Researcher: The target is a bacterial toxin of the RelE/ParE family, from a type II toxin-antitoxin system. Its sequence is: MMDDQKRVTVAFYRTNLGREPVREWLKALDPADRKIVGDDLQTLEYGWPLGMPLCRAIRSHKGLWEVRSNLSSGRIARVLFCMVGGRMVLLHAFIKKTQKTPDHELNVAAKRMKGEKDD
The starting binder, a 90-residue minibinder, is: MSKKEKIFKEQRKIFEKFYKDQSPKSLKRLKKDVDKFLKKNPELKKHKPEFAAYFRLLERFLEDGIKPTKKQMERIANALERIMSKALKQ

Co-folded model of the target and the binder:
Amino acid sequence: MMDDQKRVTVAFYRTNLGREPVREWLKALDPADRKIVGDDLQTLEYGWPLGMPLCRAIRSHKGLWEVRSNLSSGRIARVLFCMVGGRMVLLHAFIKKTQKTPDHELNVAAKRMKGEKDD
Amino acid sequence: MSKKEKIFKEQRKIFEKFYKDQSPKSLKRLKKDVDKFLKKNPELKKHKPEFAAYFRLLERFLEDGIKPTKKQMERIANALERIMSKALKQ
């Protein structure tokens, strides 16, 4: 049931084959971490735009945003999204495990965002 | 002033106290004040998880040493007011 008091509504990016990568990623998380990420997304649904420390615009890719969730293990989950017509379209998600920031994660999200915004 | 307006005013006053003294002690006080507020307004208890989510956001501000701006605090208060409006439609 849609909540008419939300500022924005979460939507999942869908591939050409009908898969929803971020939904699948969320399902693979431990239940506690899935709840943390889900709560952070819901916080944005009601309070958009909130900004740091919860979310930030990605400077290198106009229109791309990131929400950061502090997981129970101390790891940080990052969910990349864009805004399309009042929808927070969740494009790509990952957990940072290395010292290097993987540029390919941004590229995956940016390519998906282009497909959402060209429509 | 209607009951709804008194409820919204009380919720905003509770969060304004936190904004004026943004400390771990003040956050504990905020949580206690919200708990009492929800007990006084049982129709709002189903939204306890949404309040808890905003407490976690405020904890992140404190942990990161980042002070929320007035605008951010207003957005939080407005979001919670919208959430409470759902429960108070009846």

Modeller: Structures and outcomes here are all computed: each round reports how binding is predicted to change, and nothing has been measured.

Researcher: The first round makes A53L/R75N. Is this version a better binder than the parent sequence?

Modeller: Yes, a far better one by prediction, and both edits are carried forward. On helix 3, A53 makes only slight contact with the target's T43, whereas L53 packs against the target's D39, Q42 and Y46. On helix 4, R75 lies lightly against the target's P49 and L50, and N75 instead hydrogen-bonds through its side chain to the backbone of P49. Leucine's larger greasy surface probably helps, though the round can't separate the two edits.

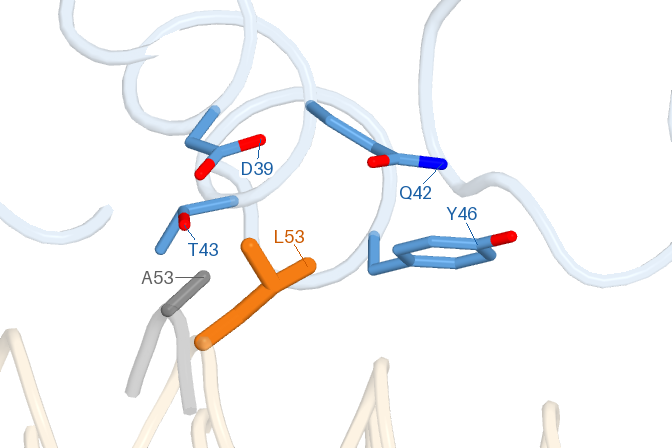
A53L in close-up, with the old side chain gray, the new one orange and the target's D39, Q42, T43 and Y46 blue. Only one of the repeated predictions is pictured each time, with dashes for its possible hydrogen bonds; the text counts only contacts that most of the models share.

Researcher: Does D64E/I83D bring about stronger binding than that of the parent sequence?

Modeller: No, binding is predicted to weaken greatly, so the parent sequence stays. In it, D64 on helix 3 lightly meets the target's P53, and I83 on helix 4 packs against the target's Y46. The variant yields no arrangement reliable enough to read contacts from. A likely reason is that D83 puts a charge where a greasy side chain met an aromatic ring, but D64E changed alongside it.

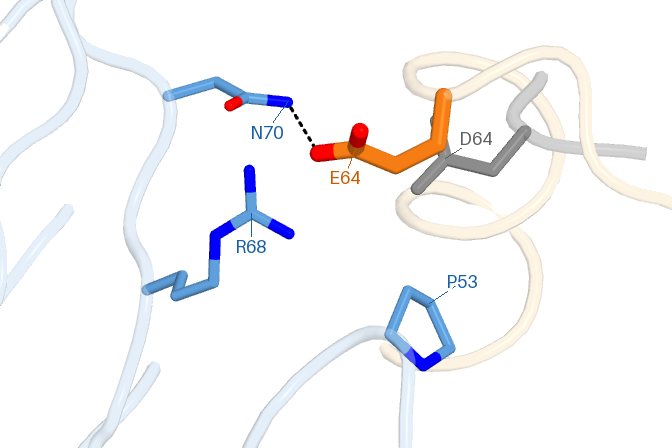
D64E in close-up, with the target's P53, R68 and N70.

Researcher: With R60K/F61Y/R82E, does the binder hold the target more tightly or more loosely than the parent sequence?

Modeller: Much more loosely, by prediction, and nothing is kept. R60 on helix 3 has a salt bridge with the target's D40, side-chain hydrogen bonds to the backbone of the target's P53 and R68, and packing on P53. Its neighbor F61 packs on the target's M52 and P53. R82 on helix 4 packs on the target's R7, despite the like charge, and hydrogen-bonds to the backbone of Y46. The model can't place the variant with confidence. Perhaps disturbing three contact residues at once is too much; which one matters most is unresolved.

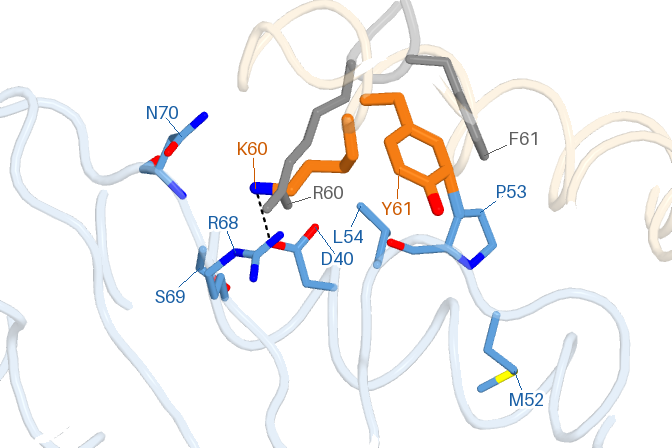
R60K and F61Y in close-up, with the target's D40, M52, P53, L54, R68, S69 and N70.

Researcher: Is the F61M/I76L version a better binder than the parent sequence?

Modeller: No, it is predicted to be a far poorer one, and the parent sequence stands. M61 still packs on the target's P53 but gives up M52, while residue 76 on helix 4 brushes the target's L50 either way. Elsewhere, the binder's Y54 loses its hydrogen bond to the backbone of the target's T43, and Q72 loses one to the backbone of L50. Losing the flat aromatic ring at 61 may be part of the cause, but I76L came with it.

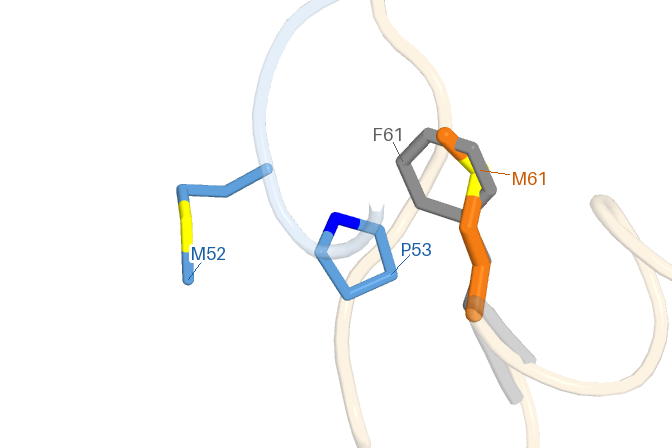
F61M in close-up, with the target's M52 and P53.

Researcher: Does E50K, on its own, bring about stronger binding than that of the parent sequence?

Modeller: Yes, stronger binding is predicted, and K50 joins the parent sequence. The contacts don't explain why. Residue 50, on helix 3, packs against the target's Y46 before and after, and two contacts elsewhere disappear: the binder's L53 with Y46, and I66 with the target's P53. The edit reverses a charge, yet K50 shows no new salt bridge.

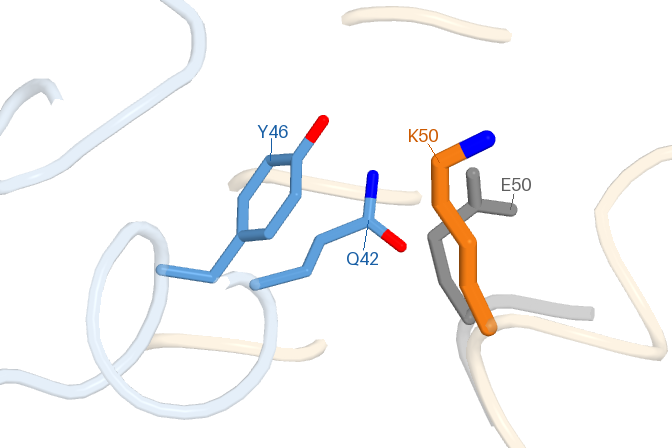
E50K in close-up, with the target's Q42 and Y46.

Researcher: Next is R56K/A79F. Does it bind more tightly or more loosely than the parent sequence?

Modeller: Far more loosely, the model predicts, so neither edit is kept. R56 on helix 3 only grazes the target's D39 and D40. K56 forms a salt bridge with D39 but also sits near the target's K35, a like charge. On helix 4, A79 and F79 both pack on the target's Y46. New salt bridges appear from the binder's K50 and K86 to the target's D3 and D4, yet Y54 loses both its packing and its hydrogen bond at T43. The bulky ring at 79 may crowd the interface, though R56K can't be excluded.

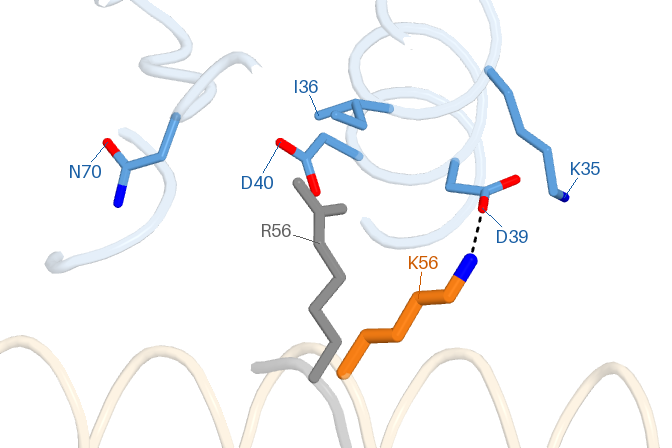
R56K in close-up, with the target's K35, I36, D39, D40 and N70.

Researcher: Is the L53I/Y54H/I83V version a better binder than the parent sequence?

Modeller: No, a far poorer one by prediction, and it is dropped. In the parent sequence, L53 packs on the target's D39 and Q42, Y54 packs on T43 and hydrogen-bonds to its backbone, and I83 packs on Y46. No trustworthy pose comes back for the variant, so its contacts can't be compared. These three side chains all touch the target, and their shapes may matter, but the round doesn't say which change does the harm.

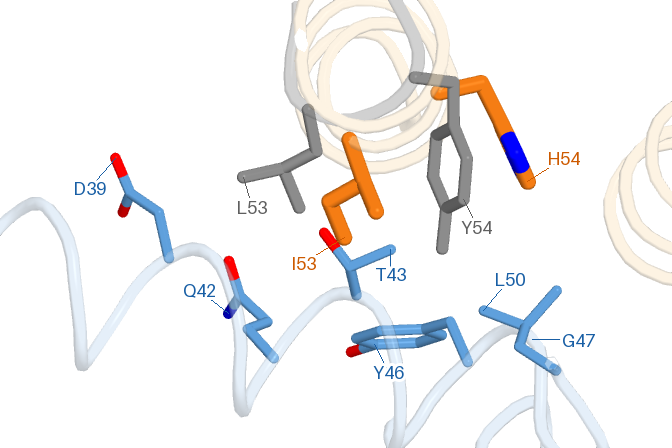
L53I and Y54H in close-up, with the target's D39, Q42, T43, Y46, G47 and L50.

Researcher: Does F61L/Q72I/K89R bring about stronger binding than that of the parent sequence?

Modeller: No, much weaker binding is predicted, and the parent sequence stays. L61 keeps the packing on the target's P53. Q72, on helix 4, hydrogen-bonds through its side chain to the backbone of the target's L50 and M52; I72 only skims that loop. K89, near the binder's end, has a salt bridge with the target's D4 that R89 doesn't hold. The whole pose shifts, and R60 loses its contacts with P53 and the backbone of R68. Isoleucine can't replace glutamine's hydrogen bonds, which may contribute, but the three edits aren't separated.

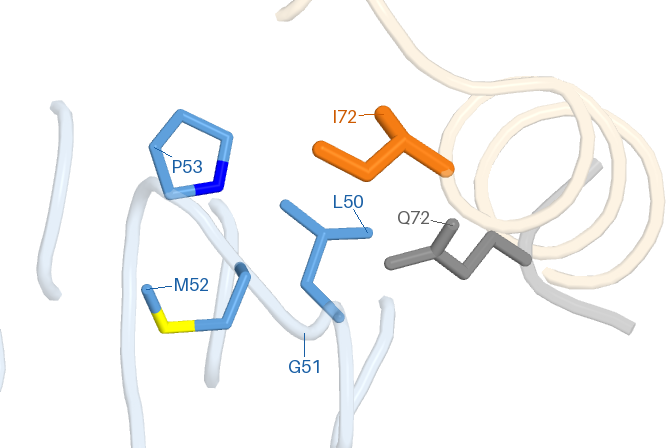
Q72I in close-up, with the target's L50, G51, M52 and P53.

Researcher: With L53M/R60M, is binding tighter or looser than the parent sequence's?

Modeller: Much looser, as predicted, so both edits are discarded. L53 gives up its place against the target's D39 and Q42, and R60 its salt bridge with D40 and its hydrogen bonds to the backbone of P53 and R68. What replaces them is unknown, because the predicted pose is unreliable. Methionine has no charge to pair with D40, a plausible reason for the drop, though L53M may share in it.

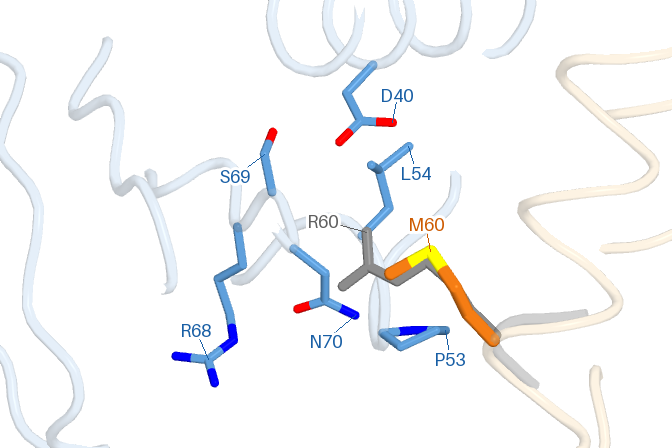
R60M laid onto the earlier design's pose, with the target's D40, P53, L54, R68, S69 and N70.

Researcher: Is the Y54K/R56Y/R82Y version a better binder than the parent sequence?

Modeller: No, the prediction makes it far poorer, and the parent sequence is unchanged. Y54 contributes its packing and hydrogen bond at the target's T43. R56 makes only light contact with D39 and D40. R82 packs on the target's Q5 and R7 and hydrogen-bonds to the backbone of Y46. The variant can't be placed dependably. Lysine lacks tyrosine's aromatic ring, which may hurt at 54, but blame can't be assigned among the three.

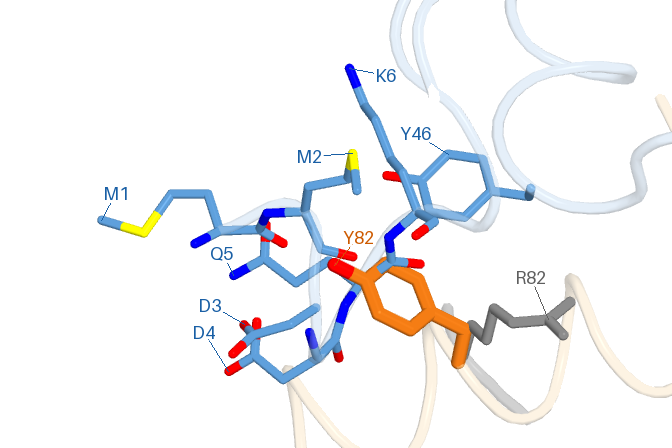
R82Y laid onto the earlier design's pose, with the target's M1, M2, D3, D4, Q5, K6 and Y46.

Researcher: Does D64E/S85L/K86L bring about stronger binding than that of the parent sequence?

Modeller: Yes, stronger binding is predicted, and all three edits are carried forward. E64 packs on the target's P53, which D64 only grazes. At the far end of helix 4, S85 has no steady contact, while L85 packs on the target's Q5. K86 already packs on Q5, and L86 adds Y46. The extra greasy contact from the two leucines probably helps, though the edits' shares are unknown.

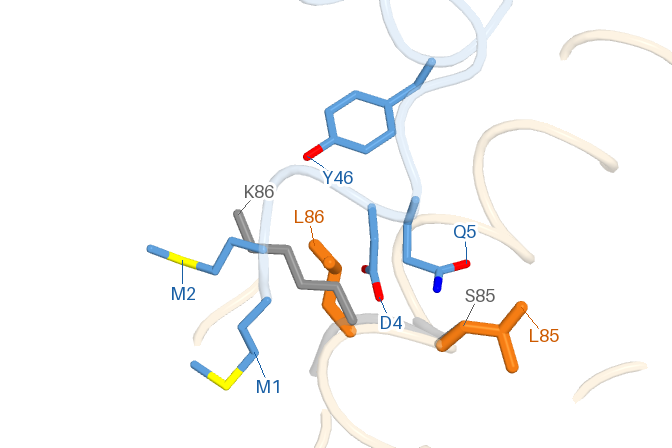
K86L and S85L in close-up, with the target's M1, M2, D4, Q5 and Y46.

Researcher: With L53A/R56E, does the binder hold on more tightly or more loosely than the parent sequence?

Modeller: Far more loosely, by prediction, and the parent sequence stays. L53 packs on the target's D39 and Q42, but A53 is left with a faint touch on T43. R56 grazes D39, and E56 has no steady contact. The binder's Y54 gains a hydrogen bond to the backbone of the target's G47, which evidently doesn't compensate. Alanine is probably too short to fill the space at 53, although R56E may also cost something.

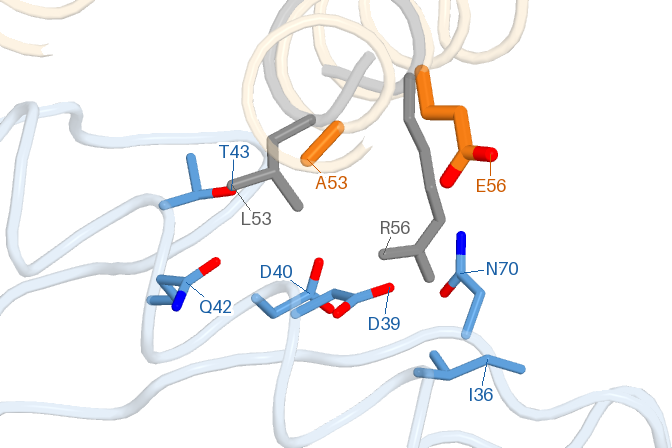
L53A and R56E in close-up, with the target's I36, D39, D40, Q42, T43 and N70.

Researcher: Is the Y54W/I83Y version a better binder than the parent sequence?

Modeller: No, it's predicted to be far poorer, and neither edit is kept. W54 packs more widely, on the target's T43, Y46, G47 and L50, but loses Y54's hydrogen bond to the backbone of T43. Residue 83 packs on Y46 in both forms. Elsewhere, R82 gains a hydrogen bond to the backbone of the target's Q5, while L85 no longer packs on Q5. The lost bond at 54 may matter, but I83Y clouds the picture.

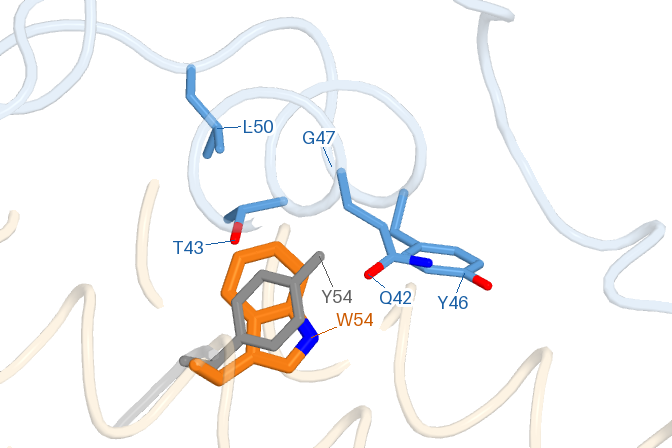
Y54W in close-up, with the target's Q42, T43, Y46, G47 and L50.

Researcher: Does K31I/L44V/Y54F bring about stronger binding than that of the parent sequence?

Modeller: No, binding is predicted to weaken greatly, and the edits are dropped. Residues 31 and 44 have no steady contact with the target in either version. F54 packs on the target's T43, Y46 and G47, but without tyrosine's hydroxyl it can't make the hydrogen bond to T43's backbone. That makes Y54F the likeliest source of the loss, without proving it. A79 also loses its packing on Y46, and L85 its packing on Q5.

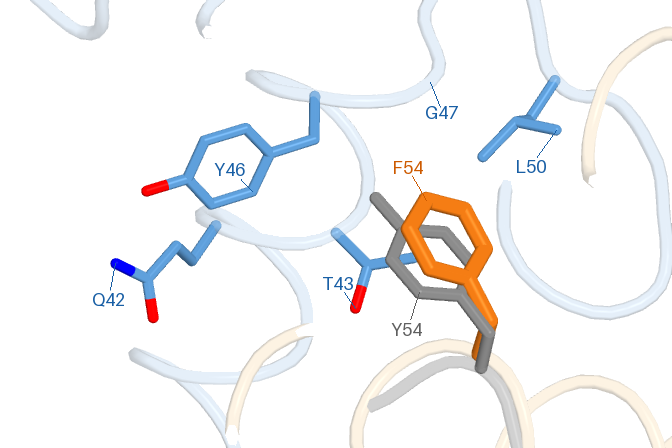
Y54F in close-up, with the target's Q42, T43, Y46, G47 and L50.

Researcher: A79G comes alone. Does it bind more tightly or more loosely than the parent sequence?

Modeller: Much more loosely, the model predicts, so A79 remains. Its small side chain packs on the target's Y46, and glycine has none to offer. Glycine also tends to loosen helices, which may be why no dependable pose emerges. As the only edit, A79G accounts for this predicted loss by itself.

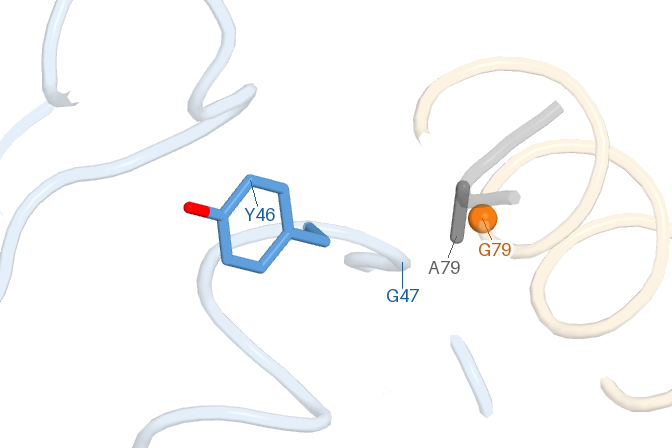
A79G laid onto the earlier design's pose, with the target's Y46 and G47.

Researcher: Is the L57H version a better binder than the parent sequence?

Modeller: No, a far poorer one by prediction, and L57 stays. On helix 3, L57 packs on the target's L50 and L54; H57 keeps only L54. The binder's L85 also loses its packing on Q5. Histidine is more polar than leucine, so it probably suits this greasy patch less well. Nothing else changed, so the predicted drop belongs to this edit.

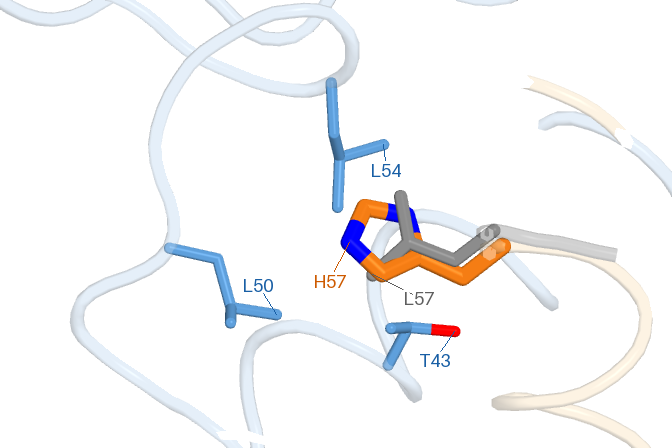
L57H in close-up, with the target's T43, L50 and L54.

Researcher: Does I66L/N75T/I83L bring about stronger binding than that of the parent sequence?

Modeller: No, much weaker binding is predicted, and the parent sequence holds. L66 packs on the target's P53, which I66 only brushes. T75 packs on L50 but loses N75's hydrogen bond to the backbone of P49. L83 turns from the target's Y46 to Q5, while A79 loses Y46, and R82 and L85 lose Q5. The smaller, less polar threonine may be a poor stand-in for asparagine, but the three effects can't be untangled.

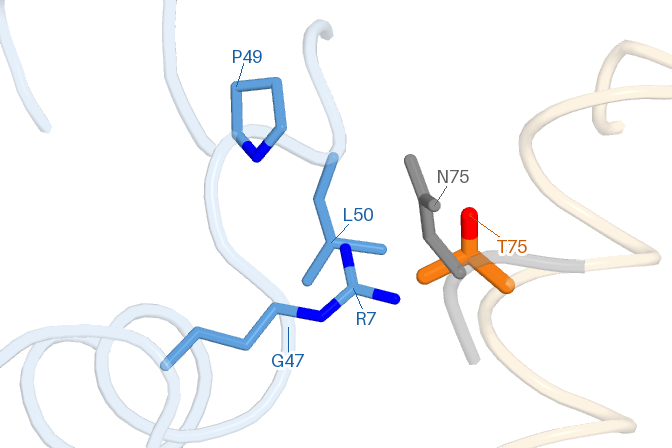
N75T in close-up, with the target's R7, G47, P49 and L50.

Researcher: With L57D/I76R, is binding tighter or looser than the parent sequence's?

Modeller: Far looser, by prediction, and neither edit is kept. D57 loses the packing on the target's L50 and barely reaches L54, while R76 now packs on L50. Nearby, R60 loses its hydrogen bonds to the backbone of P53 and R68, and F61 its packing on M52. A charged aspartate probably sits badly against two leucines, though I76R may add to the damage.

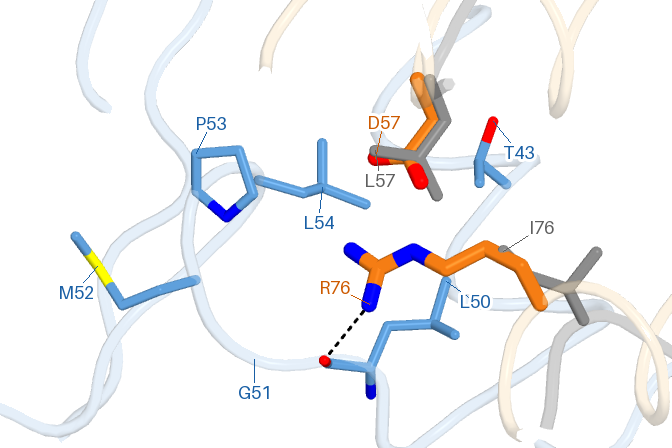
I76R and L57D in close-up, with the target's T43, L50, G51, M52, P53 and L54.

Researcher: Which design stands at the end, then?

Modeller: The one carrying A53L/R75N, E50K and D64E/S85L/K86L, predicted to bind far more strongly than the start. Its sequence is: MSKKEKIFKEQRKIFEKFYKDQSPKSLKRLKKDVDKFLKKNPELKKHKPKFALYFRLLERFLEEGIKPTKKQMENIANALERIMLLALKQ

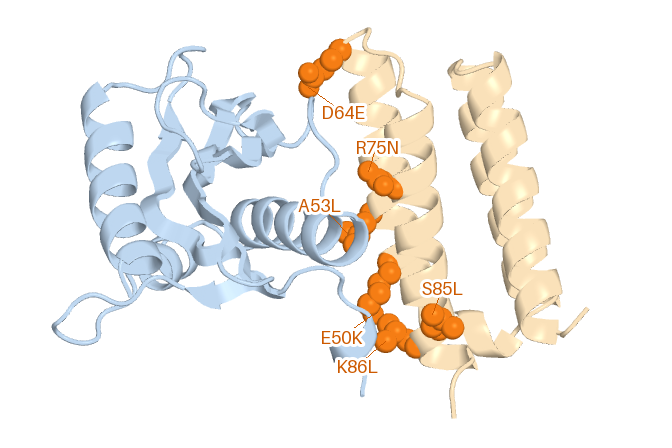
The whole final complex, with the target pale blue, the binder pale orange, and the side chains that differ from the start as orange spheres.

Researcher: What does this target want from a binder?

Modeller: The predictions favor two neighboring helices, each with its own job. On helix 3, they favor leucine at 57, facing the target's L50 and L54; histidine alone is enough to spoil it. They also favor leucine at 53, where alanine, isoleucine and methionine all appear in losing rounds, and tyrosine at 54, which both packs on T43 and hydrogen-bonds to its backbone. Arginine at 60 pairs with D40, and phenylalanine at 61 covers M52 and P53. Every replacement tried at 54, 60 and 61 loses, but always in company, so those lessons are less certain.

On helix 4, they favor a small alanine at 79 against Y46: glycine fails alone, and phenylalanine fails alongside another edit. Q72 and N75 offer side-chain hydrogen bonds to the backbone of the loop from P49 to M52, and R82 does the same at Y46. I83 packs on Y46, and all four substitutes tried there sit in losing rounds. Leucines at 85 and 86 extend the greasy contact to Q5 and Y46, and lysine at 50 is favored for reasons the contacts don't show.

What to avoid, on these predictions, is polar or charged groups against L50 and L54, the loss of side chains that bond to the target's backbone, and any change of size at 79. More contacts alone are no guide: W54 and F54 both touch more of the target, and both come in versions predicted to bind far worse.